# Minibinder variants at a helical site on cysteine–tRNA ligase

The target was bacterial cysteine–tRNA ligase, which attaches cysteine to its tRNA. Its site was a mostly helical surface of hydrophobic and polar side chains, contacted by a 64-residue minibinder.

Target sequence: MIPPLRVFNTLSRQKEVFEPLNAPLVGMYVCGPTVYSDVHLGNVRTFLSFDVIYRYLKQQGYKVRYVRNITDVGHLTGDQDQGEDKIAKKARLEQLEPMEVVQRYTNGFHEVMQLFNILPPSIEPTATGHIVEQIALTQRLLAAGLAYEMGGLSVF

Starting binder: GRPMTAEEQIADLMRIARKNLREDPDLSPEQIEAQLAIYQARLIEGERRQGVPIDEDEIPDWDD

Predicted structure:
Amino acid sequence: MIPPLRVFNTLSRQKEVFEPLNAPLVGMYVCGPTVYSDVHLGNVRTFLSFDVIYRYLKQQGYKVRYVRNITDVGHLTGDQDQGEDKIAKKARLEQLEPMEVVQRYTNGFHEVMQLFNILPPSIEPTATGHIVEQIALTQRLLAAGLAYEMGGLSVF
Amino acid sequence: GRPMTAEEQIADLMRIARKNLREDPDLSPEQIEAQLAIYQARLIEGERRQGVPIDEDEIPDWDD
Repeated sequence: MIPPLRVFNTLSRQKEVFEPLNAPLVGMYVCGPTVYSDVHLGNVRTFLSFDVIYRYLKQQGYKVRYVRNITDVGHLTGDQDQGEDKIAKKARLEQLEPMEVVQRYTNGFHEVMQLFNILPPSIEPTATGHIVEQIALTQRLLAAGLAYEMGGLSVF
Repeated sequence: GRPMTAEEQIADLMRIARKNLREDPDLSPEQIEAQLAIYQARLIEGERRQGVPIDEDEIPDWDD
């Protein structure tokens, strides 16, 4: 028997009884880091908090698909942004190719996640791989009022 | 309210980390506390490496 779960939904700004779209299936999506530098306090707190939610949902008997992307592109759009993207800047400063920066800091991110005993996600897409499909789905669910939003985490 | 200091953020994160470690059935309470000590040291090191001064005596008590 799964006891009722109440969650704070930032869209409604109140605690609601959690009713996933396709119980017992649950989708979770979080935007992962841009891999140009070491993980900092805010990153660790964010992903550790989501891991607590992920573990709790699994423990309650839900079948959870947790998507956490790696942002392996950091370019700015258009000339109006005035700045160089963070991956390209780091690559120049360290005299590395952009993909060497991505690899280094992706590895560093994974090492920190492992250190803090954070479970790997179900799917870890890169921005160049699969992120567009997952973002589009999540945006559609949020627009339709079918997802819960919790500070950068979408659950549906 | 006002933003938390880095020391306060470390304490808050340590409380979350303890909760997360308790979800692992293979970890004893002693192992959890040892791991938490490693976590705190790593968080302090990470902030200092980014130029953020951390006064360890100002980290709130997160033990509960």

Binder helix 1 lay against target L41, V44, R45 and L48, while helix 2 extended from target L115 and F116 to L41 and D38. All structures and effects on binding were computed, not measured. Each step mutated the baseline, meaning the best design up to that point.

## Helix 2 beside target L115

As a result of R42L, predicted affinity was lost. Binder R42 had rested against target L115, but the leucine variant could not be placed reliably. A short, branched side chain may have been a poor substitute for arginine's reach and flat tip, and R42 was kept.

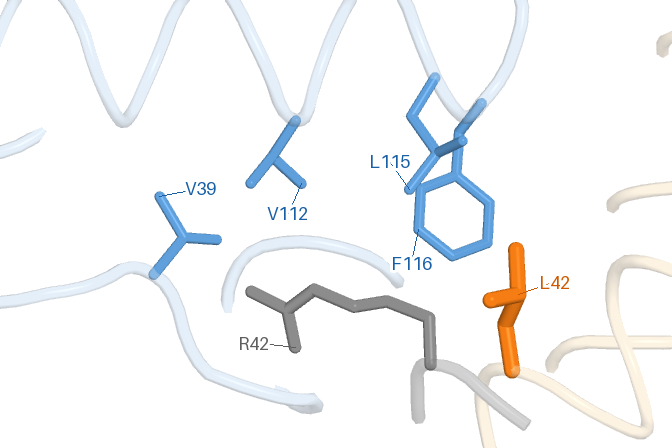
R42L near target V39, V112, L115 and F116, with the old side chain in gray, the new in orange and target residues in blue. The close-ups each come from a single predicted structure, whose polar contacts are dashed; the discussion ignores those that don't recur across predictions.

R42Y was favorable for predicted binding and became the baseline. Tyrosine kept the contact with target L115 and added F116, although binder R49 lost its salt bridge to target D38. The broad ring probably covered this hydrophobic patch better than arginine had.

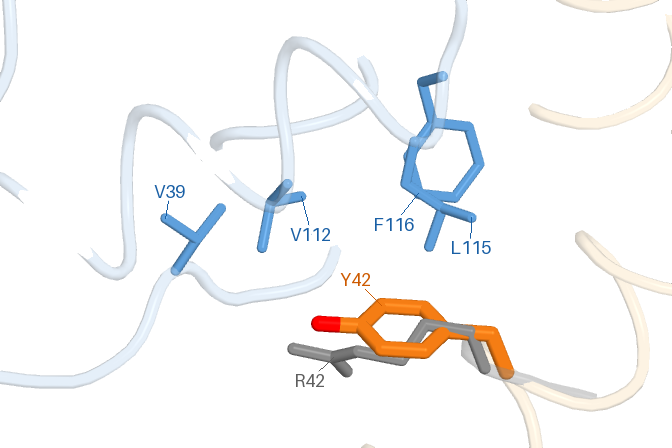
R42Y with target V39, V112, L115 and F116.

The binder bearing Y42M was predicted to underperform the baseline by a wide margin. With the ring gone from target L115 and F116, no dependable binding arrangement emerged. Flexible methionine's poor showing, like leucine's, suggested that hydrophobicity alone was insufficient, and Y42 stayed.

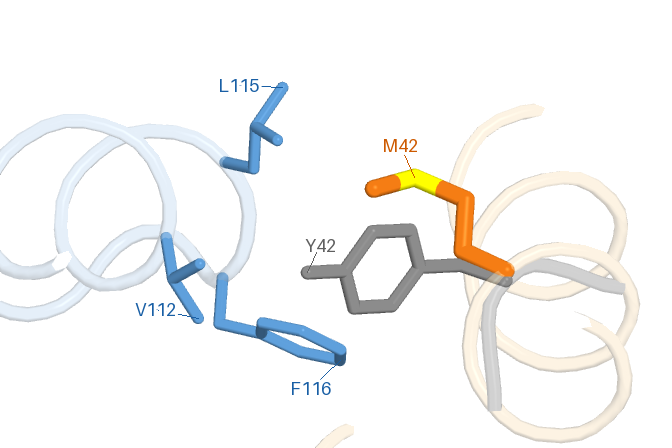
Y42M beside target V112, L115 and F116.

## Polar contacts of helix 1 and the loop

The D12R variant's modelled binding fell far below the baseline's. Binder D12, in helix 1, had formed a salt bridge with target R45. Reversing its charge probably turned attraction into repulsion, and the variant's position on the target was uncertain.

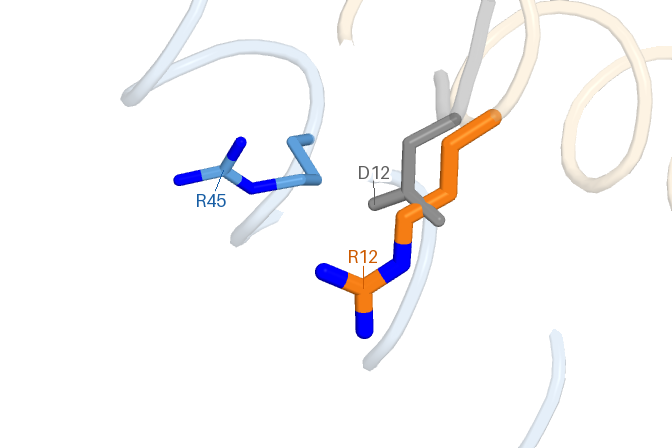
D12R opposite target R45.

For this binder, D24G greatly hindered predicted binding. Its loop residue D24 had hydrogen-bonded to target N117, and the glycine variant gave no well-defined complex. Glycine removed the bonding side chain and may also have loosened the loop. Both aspartates were retained.

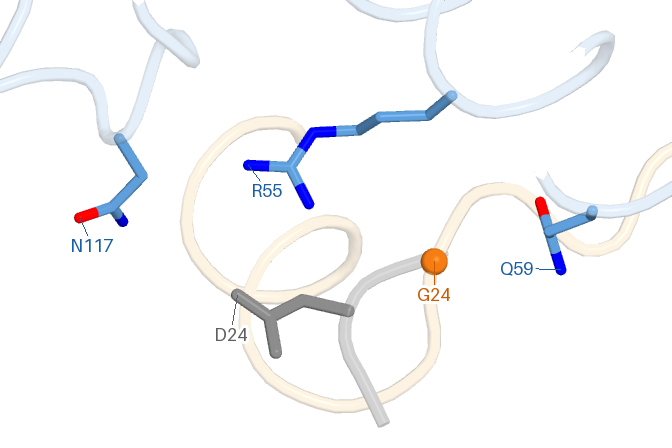
D24G with target R55, Q59 and N117.

## Around target V39 to L41

With I10W, much of the computed affinity was lost. Binder I10, in helix 1, had sat against target L41. The much larger tryptophan may not have fitted there, although the variant's placement was too uncertain to show a clash.

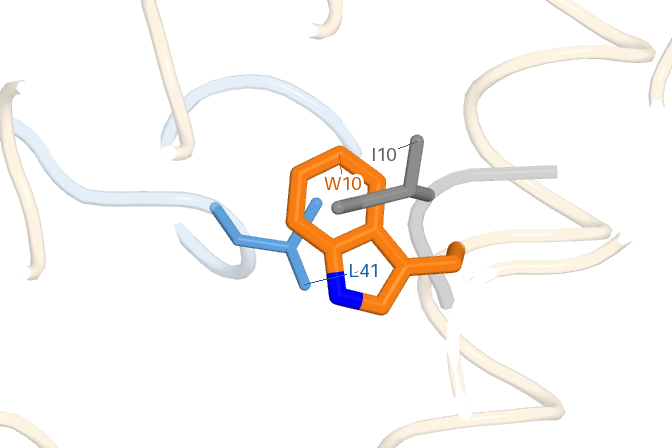
I10W next to target L41.

Q50S was predicted to be favorable for binding and joined R42Y in the baseline. Binder Q50, in helix 2, had only grazed target V39 and H40, and the smaller serine made no consistent contact with the target. The contacts did not explain the gain.

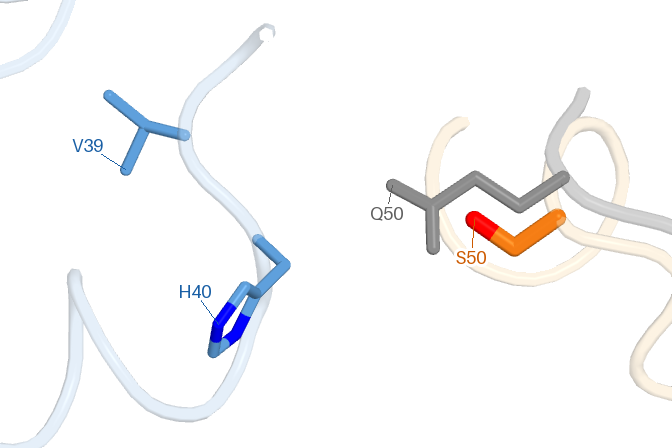
Q50S near target V39 and H40.

The binder bearing E47R greatly underperformed the new baseline in the predictions. Its helix 2 residue E47 had leaned on target L41, whereas the arginine variant had no reliable docking position. Either the added length or the reversed charge could have been responsible.

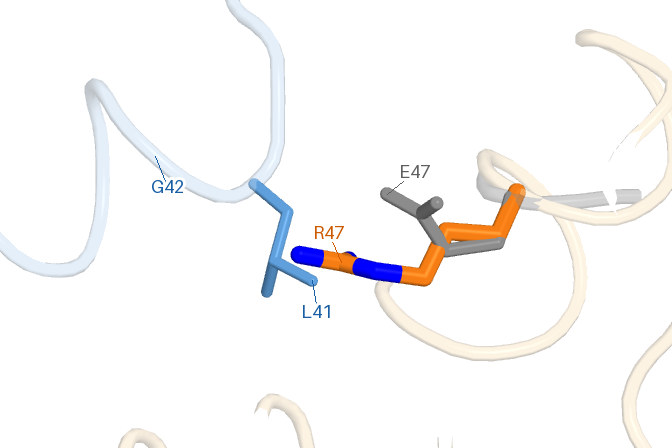
E47R laid onto the earlier design's pose, with target L41 and G42.

## Helix 1 along target L41 to Q59

The I16W variant's predicted binding was far poorer than the baseline's. Binder I16 had nestled against target R45 and L48. Tryptophan still met R45 but traded L48 for target S49 and V52, suggesting that its bulk did not suit the space isoleucine had filled.

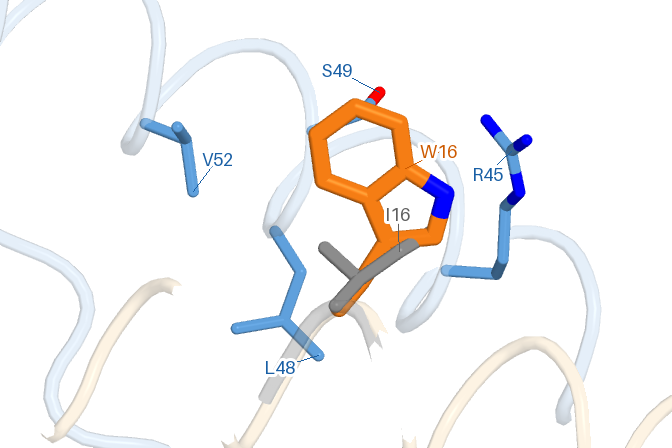
I16W with target R45, L48, S49 and V52.

E23M greatly helped predicted binding and was carried forward with R42Y and Q50S. Binder E23 had contacted only target R55. Methionine lay against target V52, R55 and Y56, and its backbone hydrogen-bonded to target Q59. A flexible, uncharged side chain plausibly suited the nonpolar surfaces of valine, tyrosine and the arginine stem. Elsewhere, binder N20 gained packing against target N117, while binder Q35 lost its hydrogen bond to the target L115 backbone.

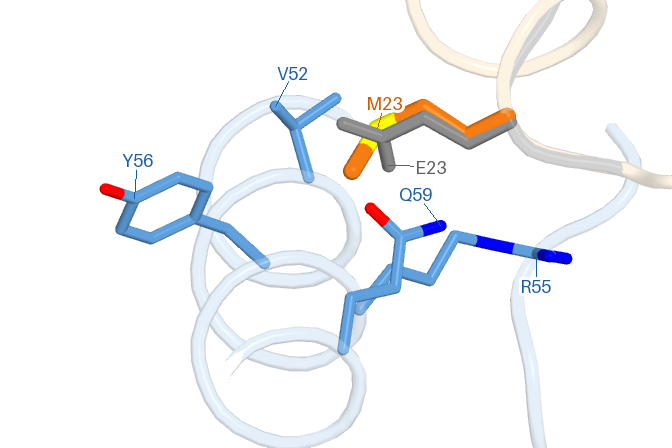
E23M among target V52, R55, Y56 and Q59.

As a result of A17L, modelled affinity declined. Binder A17 had scarcely reached target L48, while leucine engaged both L48 and F116. However, binder Q9, I10 and L13 all lost contact with target L41, so the added bulk may have levered that end of the helix away.

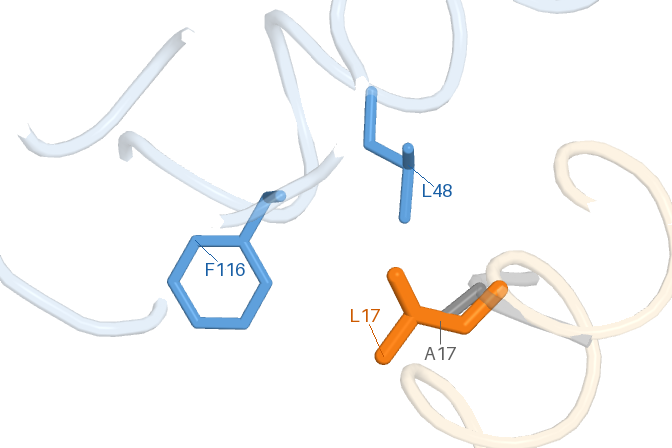
A17L facing target L48 and F116.

Q9I was unfavorable for computed binding. Both side chains touched target L41, but with isoleucine the binder shifted. Binder L43 and I54 gained contact with L41, and binder D12 packed against target R45, while binder L13 left L41. The rearrangement apparently cost more than the added packing returned, and Q9 was kept.

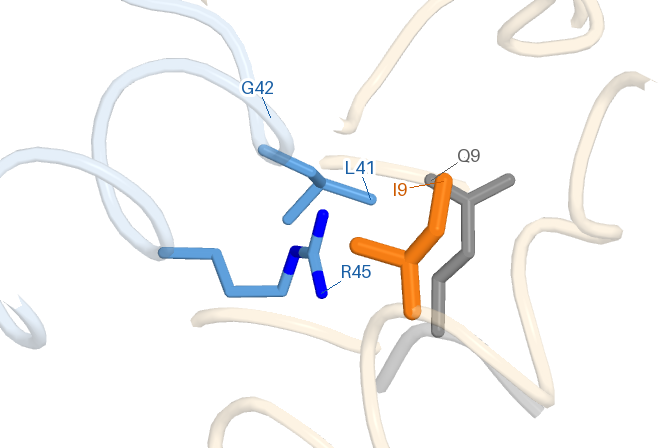
Q9I with target L41, G42 and R45.

The binder bearing I16W, now in the background containing M23, was predicted to fall far short of the baseline. Tryptophan retained isoleucine's contacts with target R45 and L48 and added S49 and V52. The binder moved, however, with its L43 gaining and its E47 losing contact with target L41. The ring probably could not be accommodated without disturbing the wider fit.

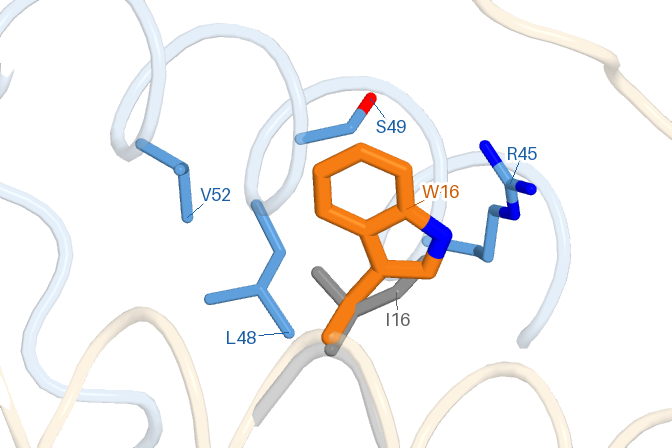
I16W beside target R45, L48, S49 and V52.

The I16G variant's computed binding greatly underperformed the baseline's. Glycine gave up the packing against target R45 and L48 and only brushed L48 and V52, although binder Q35 regained its bond to the target L115 backbone. Together with the tryptophan results, this suggested that position 16 needed a medium-sized side chain.

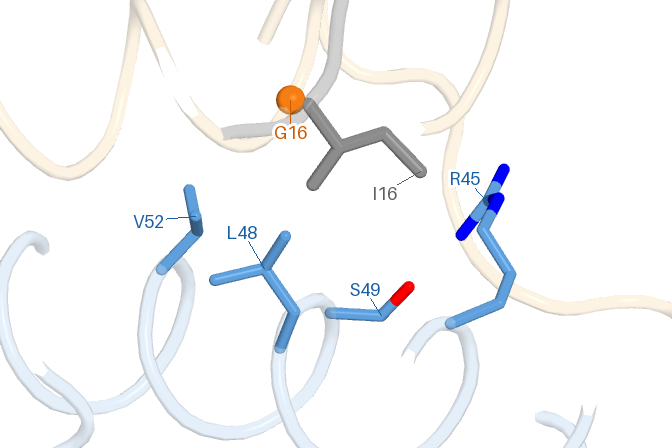
I16G near target R45, L48, S49 and V52.

## The loop and helix 2 at target L115 to N117

For this binder, D24W severely hindered modelled binding. Tryptophan replaced the hydrogen bond to target N117 with packing against R55 and N117. The binder shifted, its N20 lost both hydrogen bonding and packing with N117, and its R15 approached the like-charged target R45. As with glycine, the result suggested that aspartate's small polar group helped hold the loop in place.

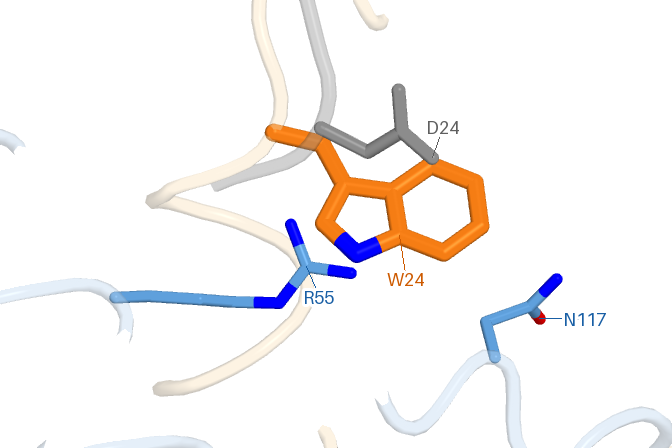
D24W with target R55 and N117.

Y39S caused a large loss of predicted affinity. Binder Y39 had covered target L115 and F116 and hydrogen-bonded to the L115 backbone, whereas serine touched only F116. Binder N20 also lost its hydrogen bonds to target N117, and binder Q9 left target L41. New contacts from binder Q35, Y42 and L43 to target L115, V112 and L41, respectively, apparently could not compensate.

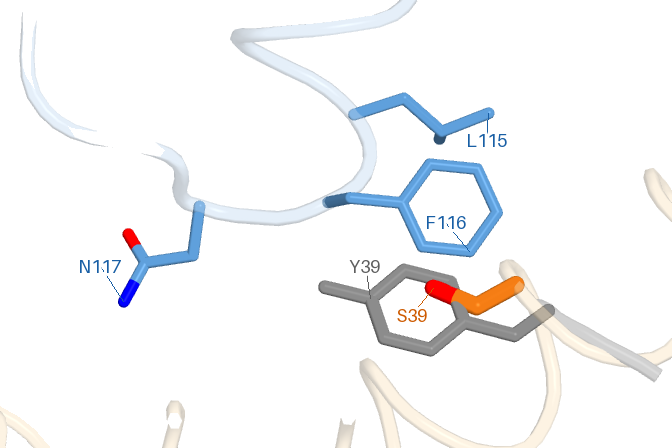
Y39S beside target L115, F116 and N117.

Y42F was about neutral for predicted binding, so the baseline kept tyrosine. Phenylalanine preserved the contacts with target L115 and F116 and added V112. Binder Q35 regained its bond to the target L115 backbone, while binder N20 lost packing against target N117. The similar outcome implied that the ring mattered more than the hydroxyl.

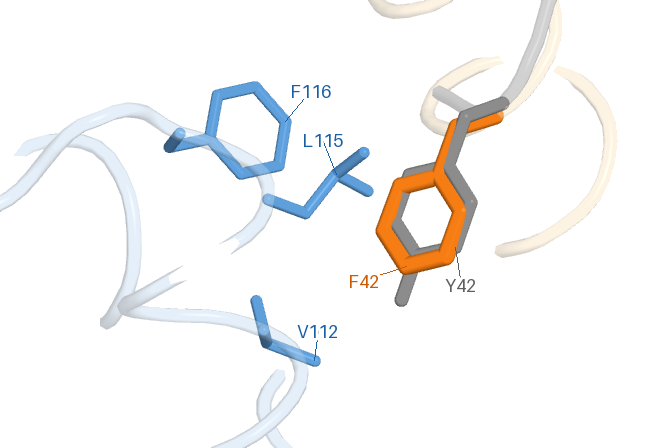
Y42F with target V112, L115 and F116.

## The whole interface

The best design carried R42Y, Q50S and E23M, and its predicted binding was far better than that of the starting binder.

Final binder: GRPMTAEEQIADLMRIARKNLRMDPDLSPEQIEAQLAIYQAYLIEGERRSGVPIDEDEIPDWDD

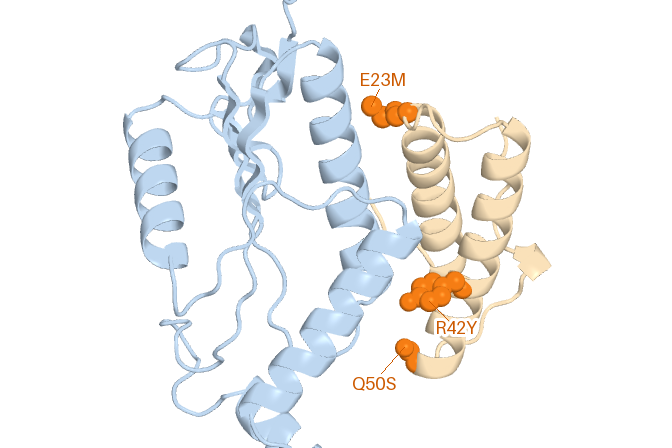
The final complex, with the target in pale blue, the binder in pale orange and side chains that differ from the start as orange spheres.

On binder helix 1, the predictions favored moderately sized hydrophobic side chains: I10 against target L41, I16 against target R45 and L48, and M23 against target V52, R55 and Y56. On helix 2, they favored aromatic rings over target L115 and F116, with tyrosine at binder position 39 and tyrosine or phenylalanine at 42. The preferred polar contacts joined binder D12 to target R45 and binder D24 to target N117. Binder L13 and N20 also made extensive contacts, though neither was varied.

At the binder's remaining tested positions, the predictions preferred Q9, a small A17, E47 and S50. They disfavored charge reversal at 12 or 47, tryptophan at 10, 16 or 24, glycine at 16 or 24, serine at 39, and leucine or methionine at 42. Added contacts alone did not ensure better predicted binding, particularly when the binder shifted or lost its existing hold on target L41 or N117.